A histidine sat among leucines, isoleucines and phenylalanines on one face of Endonuclease V from a Candidatus Bathyarchaeota archaeon, offering a hydrogen bond in otherwise greasy surroundings. That face was the target for a helical minibinder of 67 residues. Every structure here was computed, and every verdict on binding was inferred from those structures without any measurement.

The target: MFSLEKALKIQENLAKFISRKSEFKKVEVIAGVDAAYIKDLGIGAAVAIDYFTLKPLEKAFSIFKVNVPYIPGFLAFRELPVMFKALKALSLNPDVIIVNGHGLAHPRKFGLACHLGFILNKPTIGVAKNRLYGIEKENFLINTNDELIGYVLKFNEKKKVYVSVGNKISLEDAVKIVKHCSPKGFPEPLKLAHEEASRKKQELRLKRC

The starting binder: GAELVARIYQEGIALYKDYVFRWSDSGDDDEKEDLTDEFDKRNEKIAKRYVKAKAELKKEEEAEAAQ

The predicted pose of the binder on its target:
Amino acid sequence: MFSLEKALKIQENLAKFISRKSEFKKVEVIAGVDAAYIKDLGIGAAVAIDYFTLKPLEKAFSIFKVNVPYIPGFLAFRELPVMFKALKALSLNPDVIIVNGHGLAHPRKFGLACHLGFILNKPTIGVAKNRLYGIEKENFLINTNDELIGYVLKFNEKKKVYVSVGNKISLEDAVKIVKHCSPKGFPEPLKLAHEEASRKKQELRLKRC
Amino acid sequence: GAELVARIYQEGIALYKDYVFRWSDSGDDDEKEDLTDEFDKRNEKIAKRYVKAKAELKKEEEAEAAQ
Repeated sequence: MFSLEKALKIQENLAKFISRKSEFKKVEVIAGVDAAYIKDLGIGAAVAIDYFTLKPLEKAFSIFKVNVPYIPGFLAFRELPVMFKALKALSLNPDVIIVNGHGLAHPRKFGLACHLGFILNKPTIGVAKNRLYGIEKENFLINTNDELIGYVLKFNEKKKVYVSVGNKISLEDAVKIVKHCSPKGFPEPLKLAHEEASRKKQELRLKRC
Repeated sequence: GAELVARIYQEGIALYKDYVFRWSDSGDDDEKEDLTDEFDKRNEKIAKRYVKAKAELKKEEEAEAAQ
């Protein structure tokens, strides 16, 4: 059923659909999305926030059985369904979505944030604590063809994130938004999404015992 | 022009959903069939069709702006 050959071709072909140009009119509602797992059970959480205050406006979650194995570079085929369903459960329409995962900072320039931005046809930003792909040259992530694929946003000696375009946003705007959302050294919408996913995961663990 | 680009984009989403949600949709996963040669053909063509449609739209927009 799951074919790495087909998955690779999908990523290569659909990478052509990604726009690196900001295609939003305003930035007032930002969503963050994350997932947690109990074996093959995925729990997605999406949190919409007010961009100015960084306070939550709406939280949604999803539960989804995952049948795709964990494979580095193909993580999106495992995580996309549960994150997509969590985002679709929001009543609010976010202007930009921050995704826990990479965008263009990926071997095929089609990471999880690109998958979500493509299927939603919406502006998305990838944010991750760990590098997946690329060489750091100062604060830039560069691929083997000297293409700019991301930015290393450093908050202090110990706190940094890797920012990359998912869809319909420039890297410059992506970095501005992530920086604004991170007064405590990590994006608030992602912190809130992680907390919601973790809370639902704990609830499900207690019920299964 | 713009209608064609949007249509091809929707075809790309359909192709993507056919792969990503194929065995994970509601219902019985044990009875889902394998992806076909038709899927492979769609996958091979979709990027070329999109790039071509985008290039044509860009030319139309540039010609209109020059008038």

The binder's first helix laid Tyr9, Ile13 and Tyr16 against the target's Phe118, with Tyr16 also hydrogen-bonding to that histidine, His115. Its second helix ran along the target from Lys6 to Phe17. A script chose the replacements, and each design was built on and compared with the best so far, called the template.

The predicted verdict on p.Asp29Glu/p.Glu44Leu/p.Tyr50Ile was much weaker binding. The binder's Tyr50 had rested on the target's Lys16 and Phe17, whereas Ile50 found no lasting partner and the binder settled in a different pose. Neither Glu29 nor Leu44 made a steady contact. Losing the ring's reach was a plausible cause, though its share could not be separated.

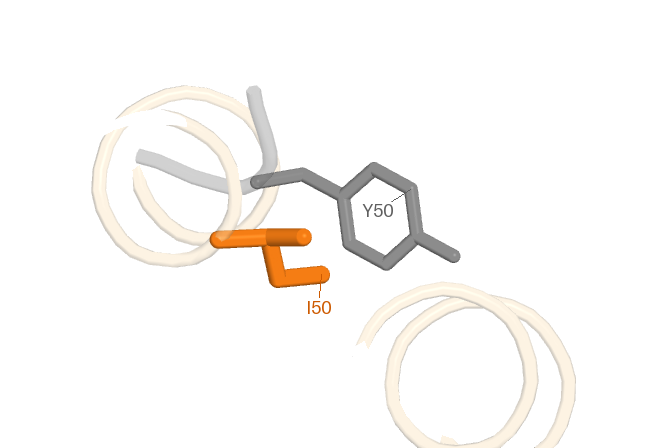
p.Tyr50Ile with the old binder laid onto the new pose, old side chain gray and new orange; target residues, blue in these close-ups, were too distant to draw here. Only one of the repeated predictions is pictured each time, with dashes for its possible hydrogen bonds; the discussion ignores those that don't recur across predictions.

For the p.Tyr9Phe/p.Glu44Phe/p.Tyr50Arg variant, predicted affinity declined steeply, and the binder could not be placed reliably. Its Tyr9 had hydrogen-bonded to the target's Asn121 and the backbone of Phe118. Phenylalanine keeps the ring but lacks the hydroxyl suited to such bonds. Arginine at binder position 50 also brought a positive charge to a spot beside the target's Lys16, so either change might have hurt.

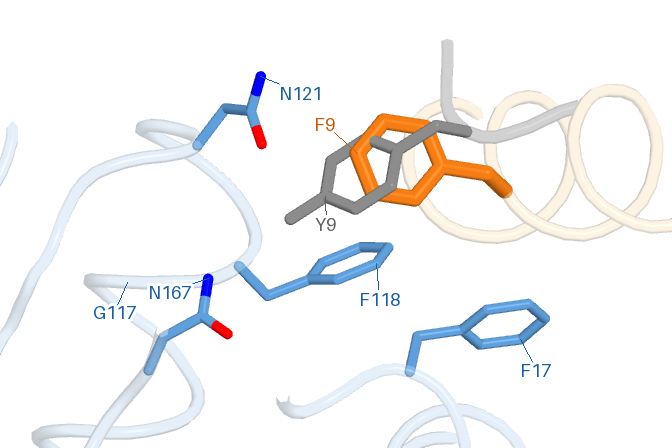
p.Tyr9Phe beside the target's Phe17, Phe118, Asn121 and Asn167.

Modelled binding by p.Glu33Ile/p.Ile46Val/p.Ala47Leu trailed the template's badly, and no dependable complex emerged. The binder's Ile46 had touched the target's Phe17, and its Ala47 had nestled against Asn13 and Lys16. Valine may have fallen short where leucine needed too much room. Binder Glu33 had only grazed the target's Met1.

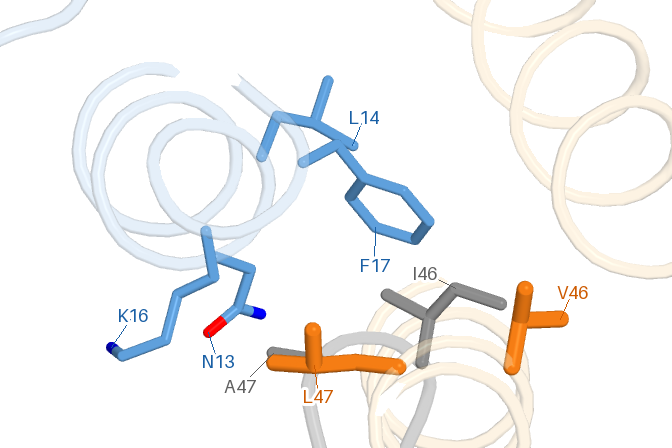
p.Ala47Leu and p.Ile46Val near the target's Asn13, Leu14, Lys16 and Phe17.

With the binder carrying p.Tyr19Leu/p.Phe21Ala/p.Ala47Lys, affinity was expected to fall sharply, and the pose became uncertain. Binder Tyr19 had covered target residues including Phe2, Ile10 and Phe77, while binder Phe21 had lain on Phe64, Pro81 and Phe84. Removing both rings probably gave up much hydrophobic packing, and Lys47 put a long, charged side chain where alanine had fitted.

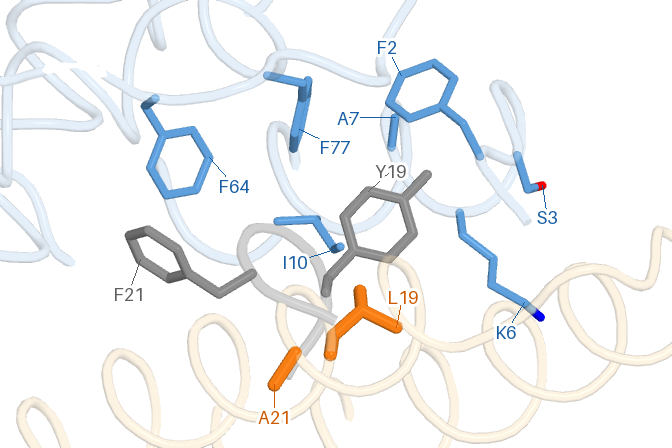
p.Tyr19Leu and p.Phe21Ala laid onto the earlier pose, with the target's Phe2, Ile10, Phe64 and Phe77.

For p.Ile13Met/p.Phe39Glu/p.Ala47Leu, computed affinity dropped far below the template's, again without a trustworthy pose. The binder's Ile13 had leaned on the target's Phe118 and Ile119, and its Phe39 on Lys6 and Ile10. Glutamate might pair with a lysine, but it makes a poor cover for an isoleucine. Crowding by Leu47 was another suspect.

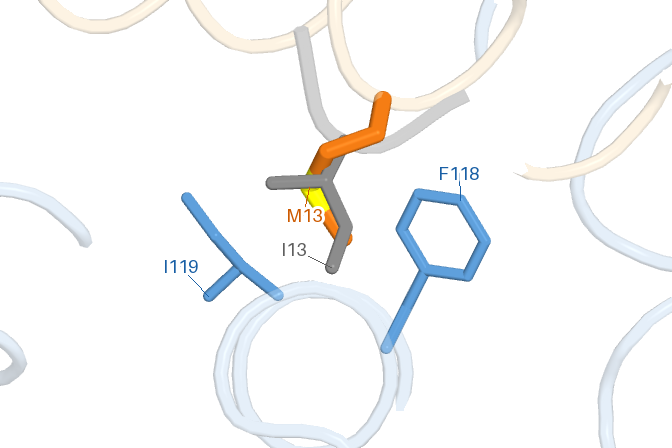
p.Ile13Met against the target's Phe118 and Ile119.

The predicted verdict on p.Asp29Glu/p.Glu33Asp/p.Glu44Lys was improved binding. Where the binder's Glu33 had merely brushed the target's Met1, Asp33 packed against it and hydrogen-bonded to the backbone of Met1 and Phe2. A short carboxylate suits exposed backbone NH groups and has little flexibility to lose. That made Asp33 the likeliest contributor, since Glu29 and Lys44 made only glancing contacts, but it was not tested alone. Elsewhere, binder Ala47 gained the target's Phe17, while binder Tyr9 lost its bond to the Phe118 backbone. All three replacements entered the template.

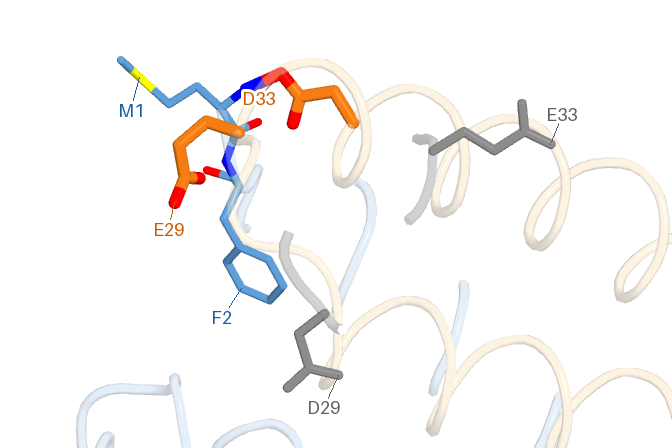
p.Glu33Asp and p.Asp29Glu near the target's Met1 and Phe2, with the old binder laid onto the new pose.

For the p.Tyr16Gln/p.Glu29Val/p.Ile46Met variant, predicted affinity declined heavily. The binder's Tyr16 had packed among the target's Leu14, Leu80, Phe118 and Ile119 while bonding to His115. Gln16 kept only Phe118, suggesting that a polar tip without the ring could not fill this pocket. The binder's Met46 also held the target's Phe17 more loosely than isoleucine had, and Val29 lost the faint touch on Met1.

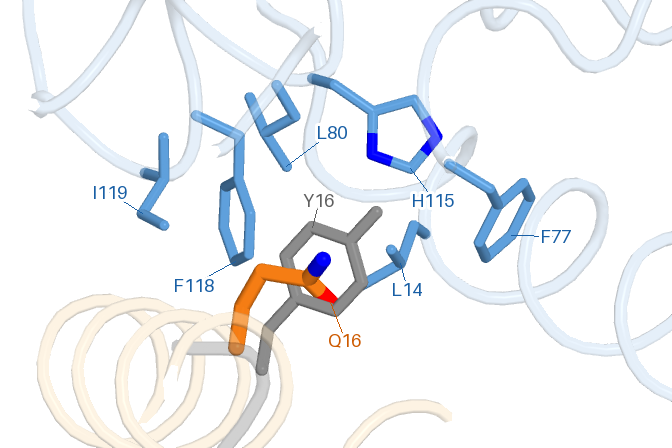
p.Tyr16Gln among the target's Leu14, Leu80, His115, Phe118 and Ile119.

Modelled binding by p.Ile13Leu/p.Tyr16Leu/p.Tyr19Arg lagged far behind the template's, with no convincing placement. Leucine at binder position 16 was greasy enough for the pocket but could not bond to the target's His115. Binder Arg19 replaced a ring that had rested on the target's Phe77, and Leu13 reshaped the side chain facing Phe118 and Ile119, so the blame could not be narrowed.

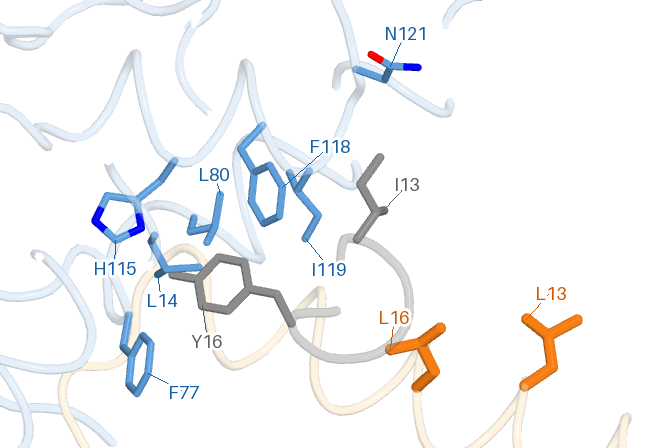
p.Tyr16Leu and p.Ile13Leu laid onto the earlier pose, with the target's Leu80, His115, Phe118 and Ile119.

Once the binder carried p.Tyr16Val/p.Val20Phe/p.Ala47His, its affinity was expected to plunge, and no reliable pose was found. Valine offered neither the length nor the hydroxyl of binder Tyr16. Meanwhile, rings arrived at two small binder residues: Val20, which had met the target's Leu80 and Pro81, and Ala47, which had met Asn13 and Phe17. The design may have been both underfilled and overcrowded.

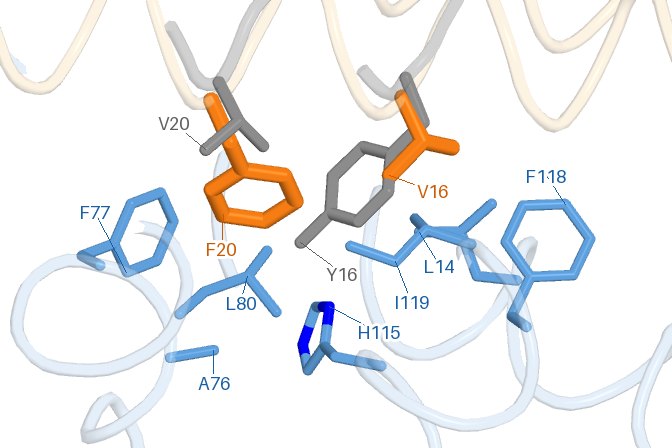
p.Tyr16Val and p.Val20Phe near the target's Phe77, Leu80, His115 and Phe118.

For p.Ile13Trp/p.Tyr16Gln/p.Val20Phe, computed affinity fell well below the template's, and the complex was left unresolved. Enlarging the binder residues a helical turn either side of position 16 did not make up for its missing tyrosine. Tryptophan may simply have been too bulky for the space by the target's Phe118 and Ile119.

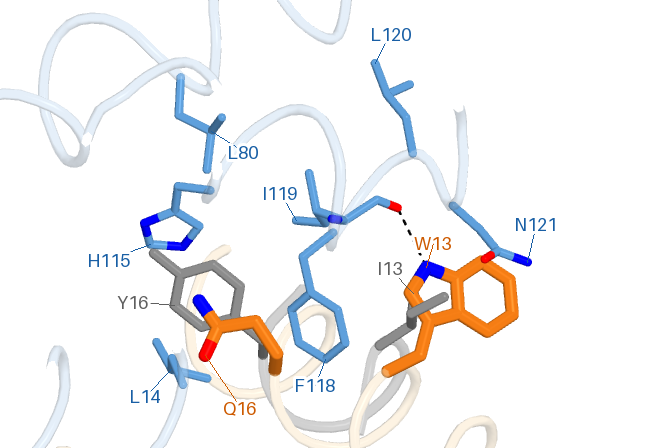
p.Tyr16Gln and p.Ile13Trp by the target's His115, Phe118, Ile119 and Asn121.

The predicted verdict on p.Ile13Val/p.Leu15Ala/p.Asn43Leu was stronger binding. In the template, binder Asn43 had only skimmed the target, but Leu43 settled onto its Ile10, Asn13 and Leu14. A nonpolar side chain seemed a better match for this largely greasy stretch of helix. Binder Val13 gave up the target's Asn121 but kept Phe118 and Ile119, and binder Tyr9 recovered its bond to the Phe118 backbone. Position 15 made no steady contact before or after. The gain belonged to the set, which was carried forward whole.

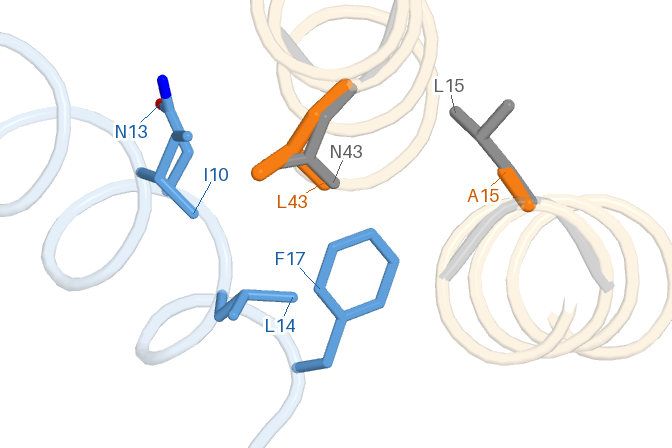
p.Asn43Leu and p.Leu15Ala, with the target's Ile10, Asn13, Leu14 and Phe17.

For the p.Tyr16Arg/p.Phe39Leu/p.Leu43Phe variant, predicted affinity declined markedly. Binder Arg16 still bonded to the target's His115 and touched Phe118, but lost Leu14, Leu80 and Ile119, hinting that the hydrogen bond alone was not enough. Binder Leu39 let go of the target's Ile10, and Phe43 kept only Leu14. The binder's Asp33 also lost its hold on the target's Met1, although Glu29 picked up a backbone bond there.

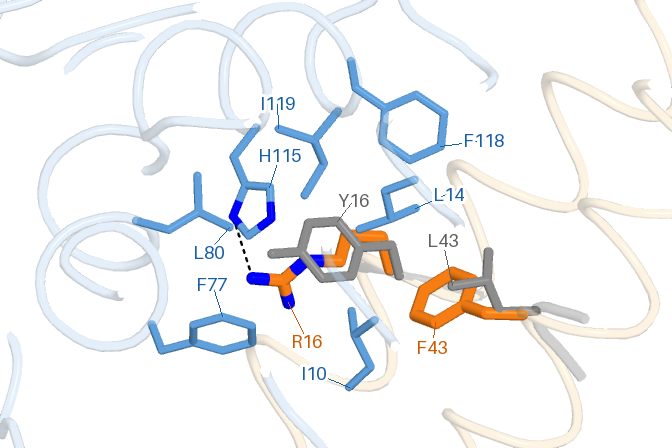
p.Tyr16Arg and p.Leu43Phe amid the target's Ile10, Leu14, Leu80, His115 and Phe118.

Modelled binding by p.Ile8Tyr/p.Asp37Gln/p.Lys44Gln fell far short of the template's, and the binder's position was unclear. Its Asp37 had formed a salt bridge with the target's Lys6, which neutral glutamine could not reproduce. Binder Ile8 and Lys44 had made only fleeting contacts, so the lost charge pair was the most visible explanation, though extra bulk from Tyr8 could also have mattered.

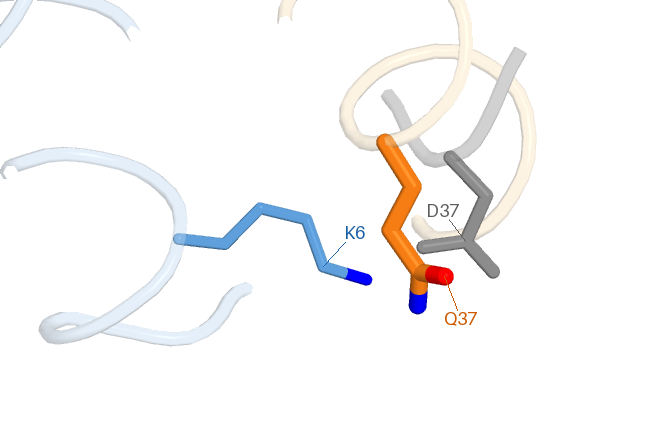
p.Asp37Gln laid onto the earlier pose beside the target's Lys6.

With p.Trp23Met/p.Leu43Ile/p.Lys44His in the binder, affinity was expected to hold about steady. Binder Trp23 had lain on the target's Val68 and Phe77, while Met23 hardly reached Val68. Binder Ile43 kept the target's Asn13 and Leu14 and traded Ile10 for Phe17, and His44 stayed peripheral. A new contact between binder Thr36 and the target's Phe2 may have helped offset the losses. The template was unchanged.

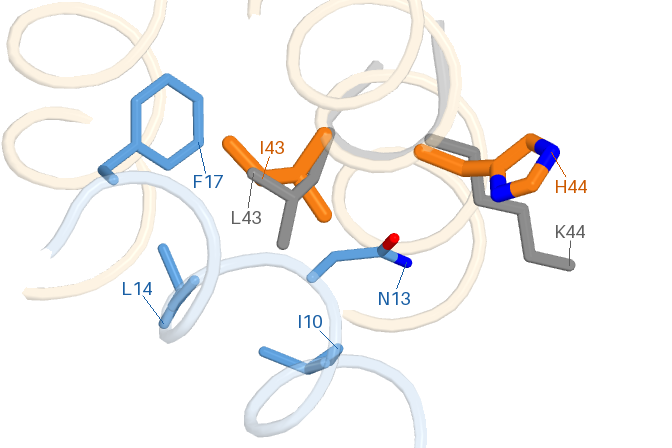
p.Leu43Ile and p.Lys44His along the target's Ile10, Asn13, Leu14 and Phe17.

For p.Gln10Thr/p.Lys17Ser/p.Lys32Gln, computed affinity stayed roughly level with the template's. Binder Ser17 retained the target's Ile119 but lost Phe84, which the longer lysine had reached. Binder positions 10 and 32 had been marginal and touched even less afterwards. These contacts apparently contributed little, and the replacements were not kept.

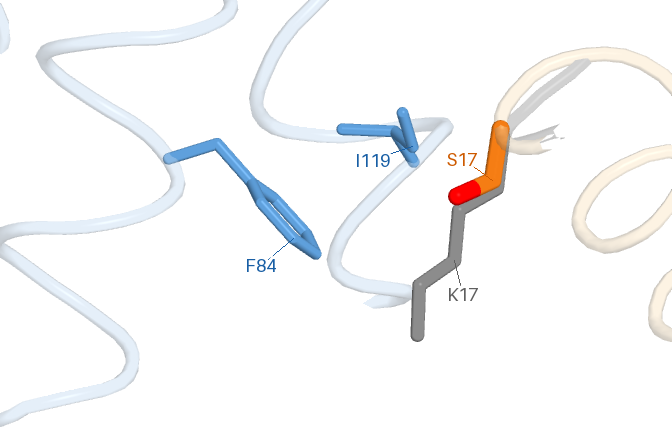
p.Lys17Ser next to the target's Phe84 and Ile119.

The best design overall therefore carried p.Ile13Val/p.Leu15Ala/p.Asp29Glu/p.Glu33Asp/p.Asn43Leu/p.Glu44Lys. It was predicted to bind far better than the starting binder, with a confidently modelled interface.

Its sequence: GAELVARIYQEGVAAYKDYVFRWSDSGDEDEKDDLTDEFDKRLKKIAKRYVKAKAELKKEEEAEAAQ

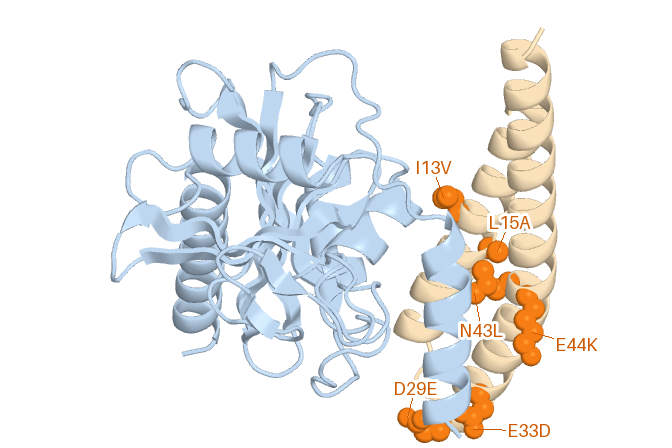
The whole final complex, target pale blue and binder pale orange, with side chains that differ from the start as orange spheres.

The predictions favored a hydrophobic core with a few well-placed polar groups, although replacements always came in sets and each preference remained an inference. The clearest was for tyrosine at binder position 16, supplying both a ring for the target's Leu14, Leu80, Phe118 and Ile119 and a hydroxyl for His115. Every design that replaced it fared much worse. The best design also kept binder Tyr9 bonded to the target's Phe118 backbone, with binder Phe21 on Phe64 and Phe84, Tyr19 on Phe77, Phe39 on Ile10, and Ile46 and Tyr50 on Phe17.

Between those rings, the models preferred compact nonpolar side chains on the binder: valine at 13 and 20, alanine at 47, and leucine or isoleucine at 43. At the edge they favored short acids, with binder Asp33 on the backbone of the target's first residues and binder Asp37 on its Lys6. Binder positions 10, 17, 23 and 32 looked more forgiving. The changes to avoid, by these predictions, were stripping the core rings, adding bulk at binder positions 13, 20 or 47, and neutralizing the partner of the target's Lys6.